# Designing a minibinder against a cyanobacterial nucleotidyltransferase domain

The target is a nucleotidyltransferase domain-containing protein from Cyanobacteriota.

Target sequence: MTPPVALPIDARLQEMAALIHGVIPGSEVRLFGSRAKGTAGPDADIDLLITAPDAWLEGRNRFEVLNQLWGLLARADVSLDLLLFSERECEERRQWRSHVIGRAFREGRLLDDAL

Starting binder sequence: MRRRRRREDREFERIRRRFRKELKELLEEIARLKRGGKLNRRRIRFYLRQILVDLLDSLDQLAPDEEEEEAA

Predicted starting complex, target first:
Amino acid sequence: MTPPVALPIDARLQEMAALIHGVIPGSEVRLFGSRAKGTAGPDADIDLLITAPDAWLEGRNRFEVLNQLWGLLARADVSLDLLLFSERECEERRQWRSHVIGRAFREGRLLDDAL
Amino acid sequence: MRRRRRREDREFERIRRRFRKELKELLEEIARLKRGGKLNRRRIRFYLRQILVDLLDSLDQLAPDEEEEEAA
């Protein structure tokens, strides 16, 4: 009985994660920022941290990857921020108190399946 | 042997090298976008944000003890 309006934010986030997984097999997608903390208004940015496998990202220009993702995910009705780091980069920084990666791992949530 | 000054200098140099590498990659992508299509101001800001966020947070991590060393 869903309305004809835009998808609920969770369904939209799941679509974004699925698209990202299609571009970067084996990646993890974490929502962070105000939407993950539950303090967001309806027009808040969507902040995503993408963790790519080391081997997949090696030798690639990460900004070329981000440009491709931006083209698949960007919509006019909401601002999207994407951060792309490798598994090693995330592992090295996940315990850092002030680093955005550390915040995303502590305060964010994984968007994949409910697992 | 010095305290932690040498280690901090090494970590700072690694942060500098990484920043330079990321900036170089970004400029290469900007040039590609210019040649193959239209540059987009929003995309440029987006890419710069990723580099700056990583740099600033990395520098914050490098200097977490400034208060303790000044102890004044």

All structures and effects on binding described here are computed predictions, not measurements.

## The first helix and target Phe63

The first variant mutates the binder's leucine 26 to alanine. Leu26, in the first helix, packs against target Phe63. The variant ranks worse than the starting design, which remains the baseline. Alanine still touches the ring, but its lone methyl group probably covers less of it.

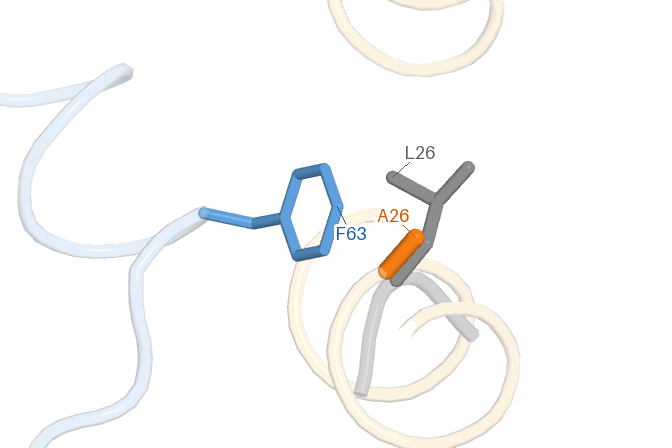
Leucine 26 to alanine beside target Phe63, with the old side chain in gray, the new one in orange and the target in blue. Here and below, any dashes link polar atoms that lie close in one sampled model; only those that persist from model to model count as bonds in the text.

The next variant combines leucine 26 to alanine with arginine 42 to serine and aspartate 60 to asparagine, both in the second helix. Arg42 only grazes target Trp70, and Asp60 target Ser98. This combination also ranks worse. Ser42 has no stable partner, Asn60 rests on target His99, and binder Tyr47 loses its hold on target Asn67. The smaller residue at 26 may be reason enough.

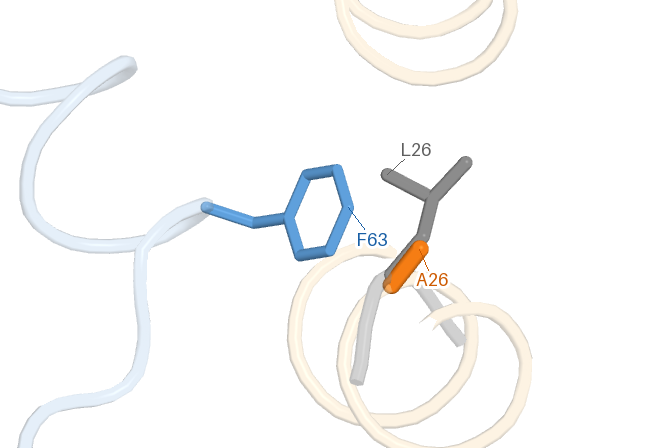
Leucine 26 to alanine, with target Phe63.

Mutating leucine 26 to glutamate places a charge where leucine meets target Phe63. The result ranks far worse, and no reliable binding pose emerges. Burying a carboxylate against a nonpolar ring is likely to be costly.

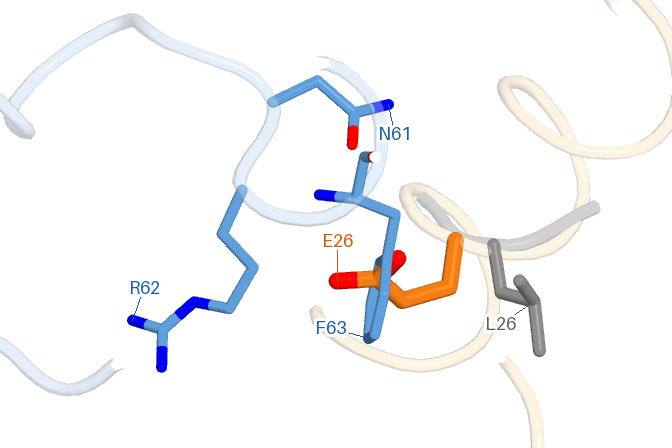
Leucine 26 to glutamate, overlaid on the earlier pose, with target Asn61, Arg62 and Phe63.

Arginine 18 to valine replaces a first-helix residue that forms a salt bridge with target Glu89 but lies near the positive target residues Arg62 and Arg93. The ranking is essentially unchanged, and the baseline keeps arginine. Valine packs against target Arg93; losing attraction and repulsion together may even out.

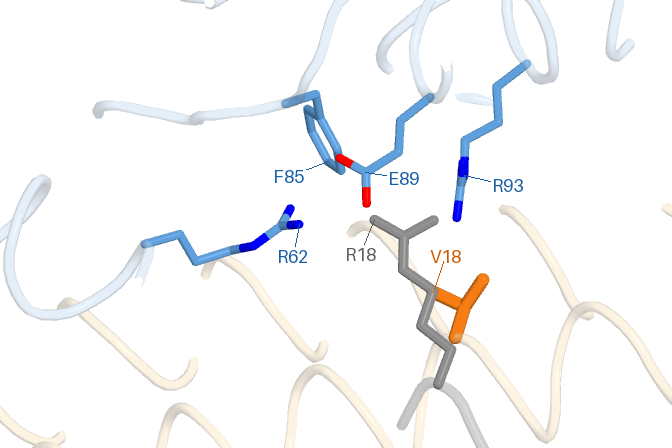
Arginine 18 to valine, with target Arg62, Phe85, Glu89 and Arg93.

## The second helix and the target's 96–100 stretch

Valine 53 to leucine enlarges a side chain that lies against target Val100. This variant ranks better and becomes the baseline. Leu53 itself has no consistent contact in this model, so the contacts offer no direct explanation. Leucine favors helices more than valine does, which may steady the binder.

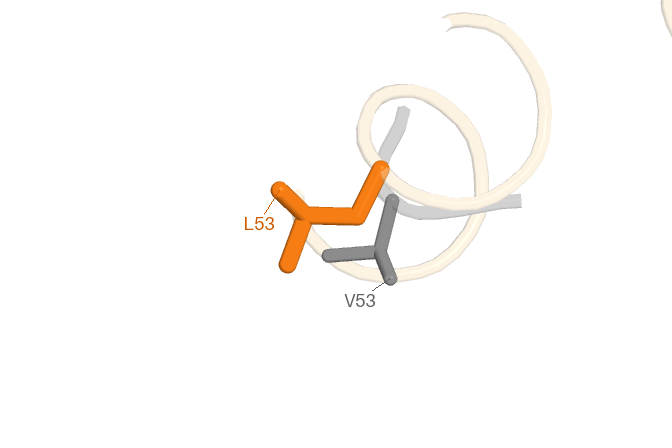
Valine 53 to leucine, with the old binder overlaid on the new pose and no target residue near enough to draw.

Three mutations follow together: arginine 18 to valine, leucine 26 to phenylalanine and aspartate 54 to tyrosine. Arg18 and Leu26 contact target Glu89 and Phe63 respectively, while Asp54 makes a salt bridge to target Arg93 and a hydrogen bond to target His99. The variant ranks far worse. The binder shifts, leaving Val18 and Phe26 without stable contacts, while Tyr54 lies against target Arg62, Phe63, Leu66 and Phe85. Lost polar pairing or the bulk of either new ring could be responsible.

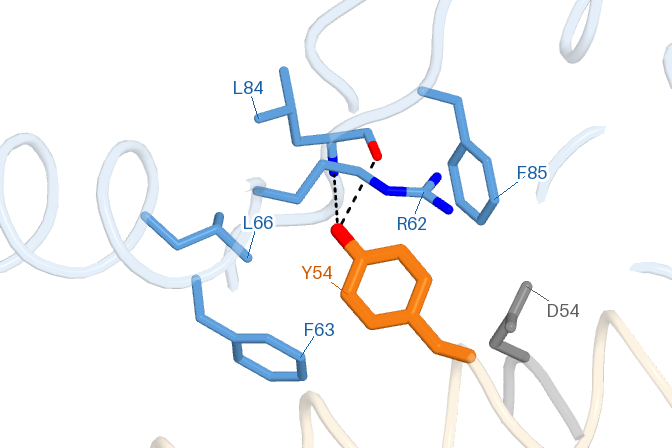
Aspartate 54 to tyrosine, with the old binder overlaid on the new pose, among target Arg62, Phe63, Leu66, Leu84 and Phe85.

Another variant pairs glutamate 29 to valine with aspartate 57 to glycine. Glu29, in the first helix, touches target Phe63 and the like-charged Glu64. Asp57 touches target Trp96 and His99 and hydrogen-bonds to target Ser98. The pair ranks better, and both mutations enter the baseline. In a shifted pose, Val29 keeps the packing without the repulsion, Gly57 only skims the loop, and binder Phe46 gains target Leu66 and Trp70. Charge relief is a plausible cause, although neither mutation is tested alone.

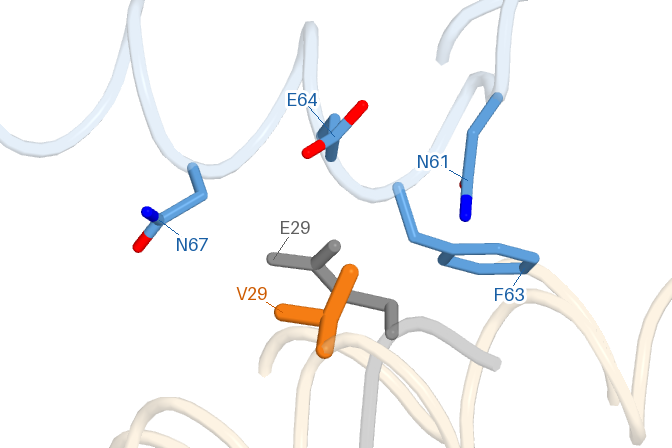
Glutamate 29 to valine, with target Asn61, Phe63, Glu64 and Asn67.

## The target's central helix and neighboring strands

Arginine 18 to lysine, leucine 26 to lysine and arginine 49 to alanine are introduced together. In the baseline, Arg18 lies near target Arg93, Leu26 covers target Phe63, and Arg49 forms a salt bridge with target Asp47 while touching target Asp81. This set ranks far worse and yields no dependable pose. A charge at 26 is again suspect, though the removed salt bridge may contribute.

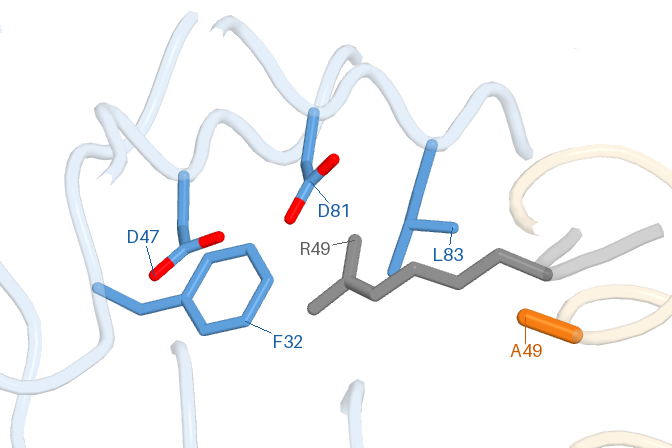
Arginine 49 to alanine, with target Phe32, Asp47, Asp81 and Leu83.

Glutamate 25 to tyrosine and valine 29 to leucine alter neighboring turns of the first helix. Glu25 touches target Asn61 and Phe63, with a backbone hydrogen bond to Asn61; Val29 touches target Phe63 and Glu64. Together they rank worse. Tyr25 preserves those contacts, and Leu29 trades target Glu64 for Asn67. The extra bulk may fit poorly, but the contacts reveal no clear cause.

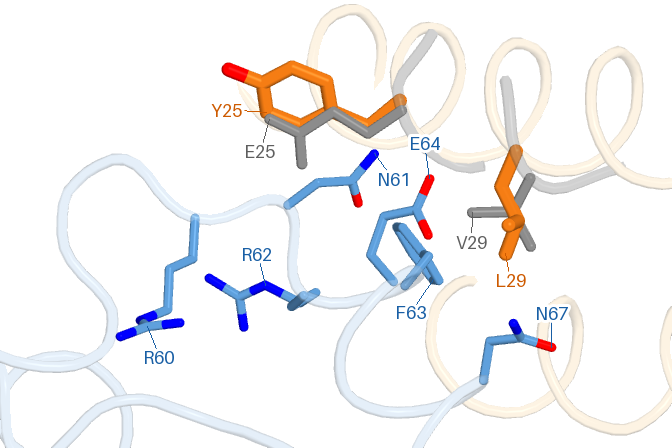
Glutamate 25 to tyrosine and valine 29 to leucine, near target Asn61, Phe63, Glu64 and Asn67.

Leucine 26 to tryptophan comes next, with glutamine 50 to glutamate. Leu26 and Gln50 both touch target Phe63. Gln50, in the second helix, also packs against target Leu66 and Phe85 and hydrogen-bonds to the backbone of target Leu84. The variant ranks far worse. Trp26 still meets the ring, but Glu50 touches only target Leu83 and lacks the hydrogen bond. A carboxylate cannot donate a hydrogen bond as an amide can, and it probably suits this nonpolar setting poorly. The large tryptophan may add to the cost.

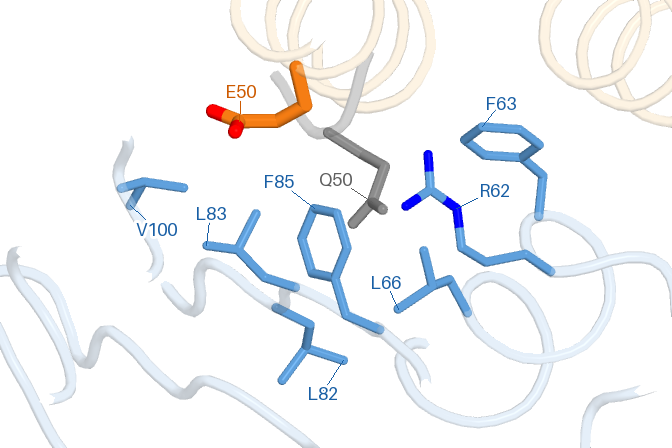
Glutamine 50 to glutamate, near target Phe63, Leu66, Leu83 and Phe85.

A further variant combines leucine 33 to serine, glutamine 50 to valine and glycine 57 to arginine. Leu33 brushes target Asn67, Gln50 bonds to the target's Leu84 backbone, and Gly57 skims the loop around target Ser98. It ranks worse than the baseline. Ser33 remains marginal, and Arg57 gains a hydrogen bond to the target's Ser98 backbone. Val50 touches only target Leu83, and its missing hydrogen bond may outweigh that gain.

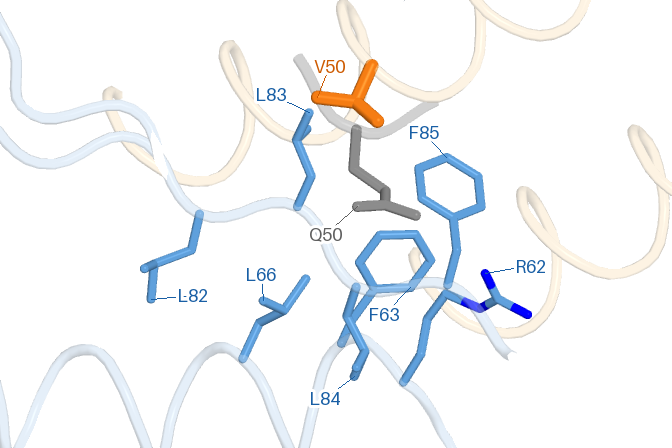
Glutamine 50 to valine, near target Phe63, Leu66, Leu83, Leu84 and Phe85.

Arginine 49 to isoleucine, on its own, replaces the residue facing target Asp47 and Asp81. The change ranks worse. Isoleucine finds no lasting contact, suggesting that this acidic patch calls for a long, positive side chain.

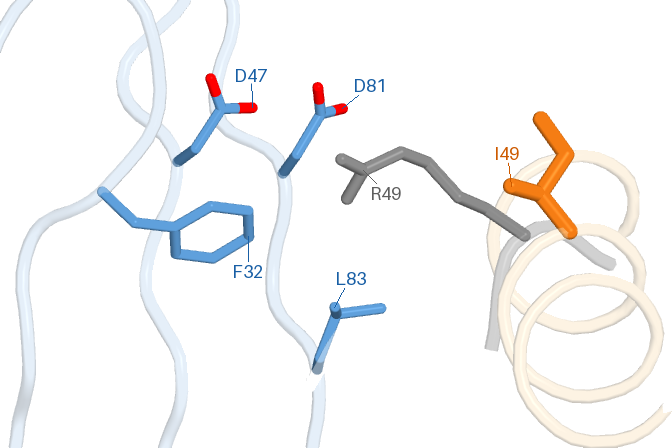
Arginine 49 to isoleucine, with target Phe32, Asp47, Asp81 and Leu83.

Arginine 42 to serine is now tested alone, on a baseline in which Arg42 packs against target Trp70. The two designs rank about equally, and arginine stays. Serine loses the contact, which therefore seems to contribute little.

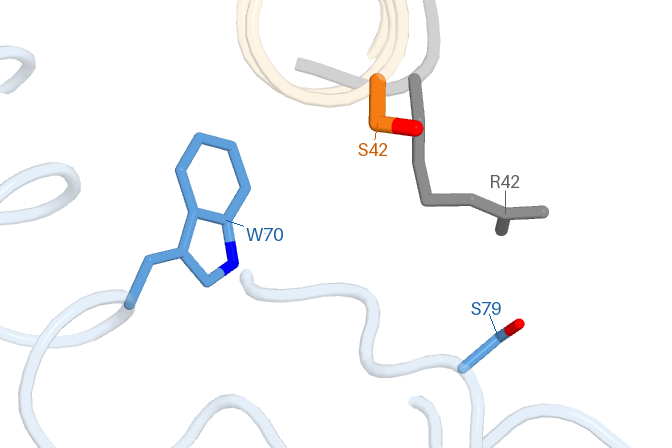
Arginine 42 to serine, with target Trp70 and Ser79.

## Polar side chains across the interface

Glutamate 25 to glutamine, glutamine 50 to threonine and glutamine 61 to tryptophan make up the next variant. Glu25 touches target Asn61 and Phe63, Gln50 reaches the target's Leu84 backbone, and Gln61 rests on target Trp96. The combination ranks worse. Positions 25 and 61 keep their partners, whereas Thr50 touches only target Phe85. Though polar, threonine is probably too short to make the backbone hydrogen bond.

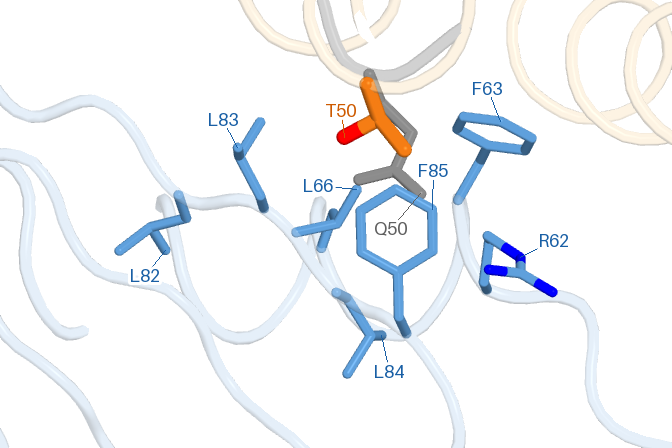
Glutamine 50 to threonine, near target Phe63, Leu66, Leu84 and Phe85.

Arginine 32 to lysine changes the first-helix partner in a salt bridge with target Glu64. The ranking barely moves, and the baseline stands. Lysine forms the same bridge, so either positive residue appears to serve.

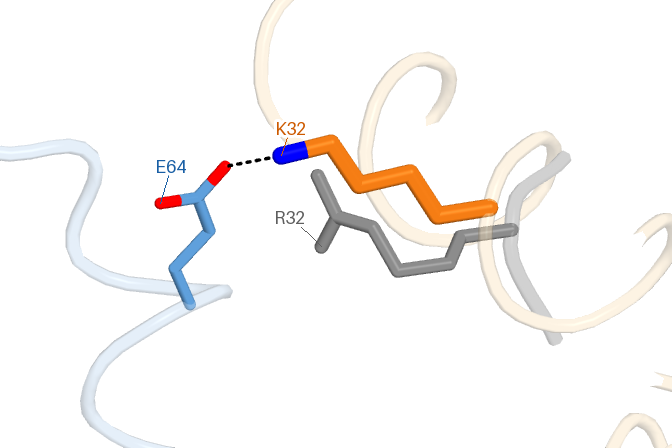
Arginine 32 to lysine, with target Glu64.

Glutamate 25 to asparagine is combined with arginine 42 to glutamine and glutamate 69 to alanine. Glu25 lies against target Asn61 and Phe63, Arg42 against target Trp70, and Glu69, in the third helix, has no regular partner. This variant ranks better, and all three mutations join the baseline. The mutated positions keep the same contacts, while binder Arg18 regains its salt bridge to target Glu89 and binder Glu22 packs against target Arg62. The first helix may sit more favorably, but no single mutation can be credited.

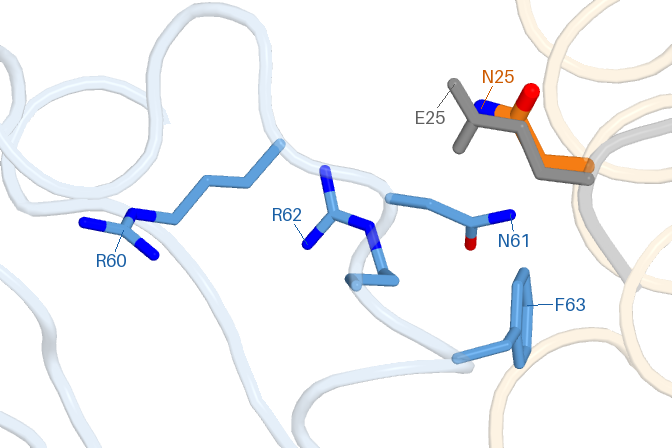
Glutamate 25 to asparagine, with target Arg60, Asn61, Arg62 and Phe63.

Glutamine 50 to histidine replaces a residue that now touches target Arg62, Phe63, Leu66 and Leu83 and still bonds to the target's Leu84 backbone. It ranks level with the baseline, which retains glutamine. Histidine keeps the hydrogen bond and most of the packing. Unlike glutamate, valine and threonine, it offers both reach and a hydrogen-bond donor, which probably explains why it is tolerated.

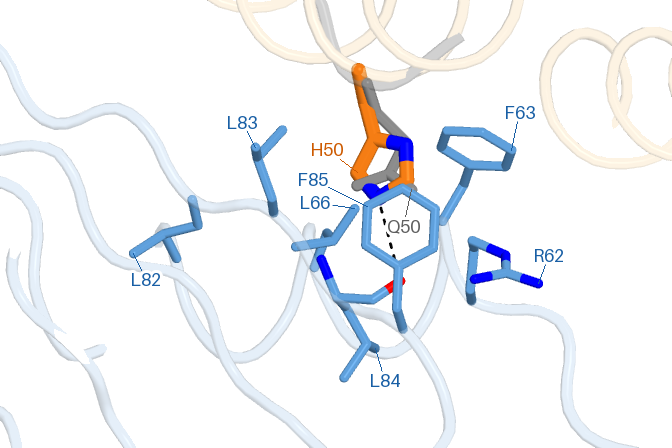
Glutamine 50 to histidine, near target Phe63, Leu66, Leu83, Leu84 and Phe85.

## The interface as a whole

The best design carries Asn25, Val29, Gln42, Leu53, Gly57 and Ala69. It ranks far better than the start, and its interface is predicted with confidence.

Final binder sequence: MRRRRRREDREFERIRRRFRKELKNLLEVIARLKRGGKLNRQRIRFYLRQILLDLLGSLDQLAPDEEEAEAA

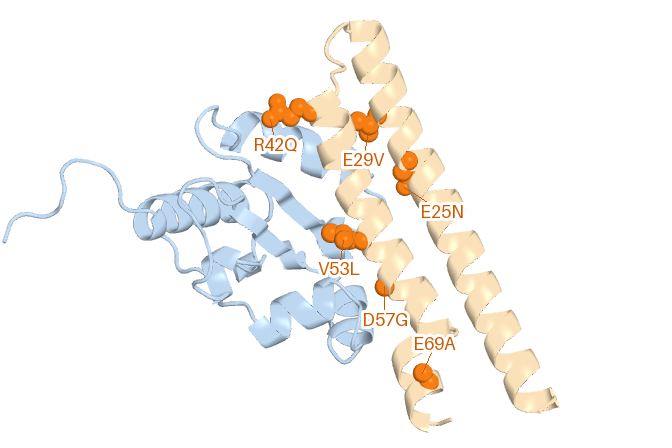
The final complex, with the target in pale blue, the binder in pale orange and the mutated side chains as orange spheres.

The predictions favor a close nonpolar fit around target Phe63, supplied by binder Leu26, Val29, Tyr47 and Ile51. Binder Phe46 extends the packing to target Leu66 and Trp70, and Leu53, preferred over valine, meets target Leu83 and Val100 in the final model. Positions 46, 47 and 51 are never mutated, so their roles rest on modelled contacts alone.

Among polar residues, the predictions favor glutamine or histidine at binder position 50 to bond to the target's Leu84 backbone, and arginine at 49 for target Asp47 and Asp81. Either arginine or lysine at 32 suits target Glu64. Binder Asp54 pairs with target Arg93 and His99, although its value is not tested in isolation. Positions 18 and 42 appear more forgiving.

The clearest things to avoid are shrinking or charging binder position 26 and making position 49 nonpolar. Evidence from combined mutations also argues against aromatic rings at 26 or 54, short or acidic residues at 50, and a negative charge at 29 beside target Glu64.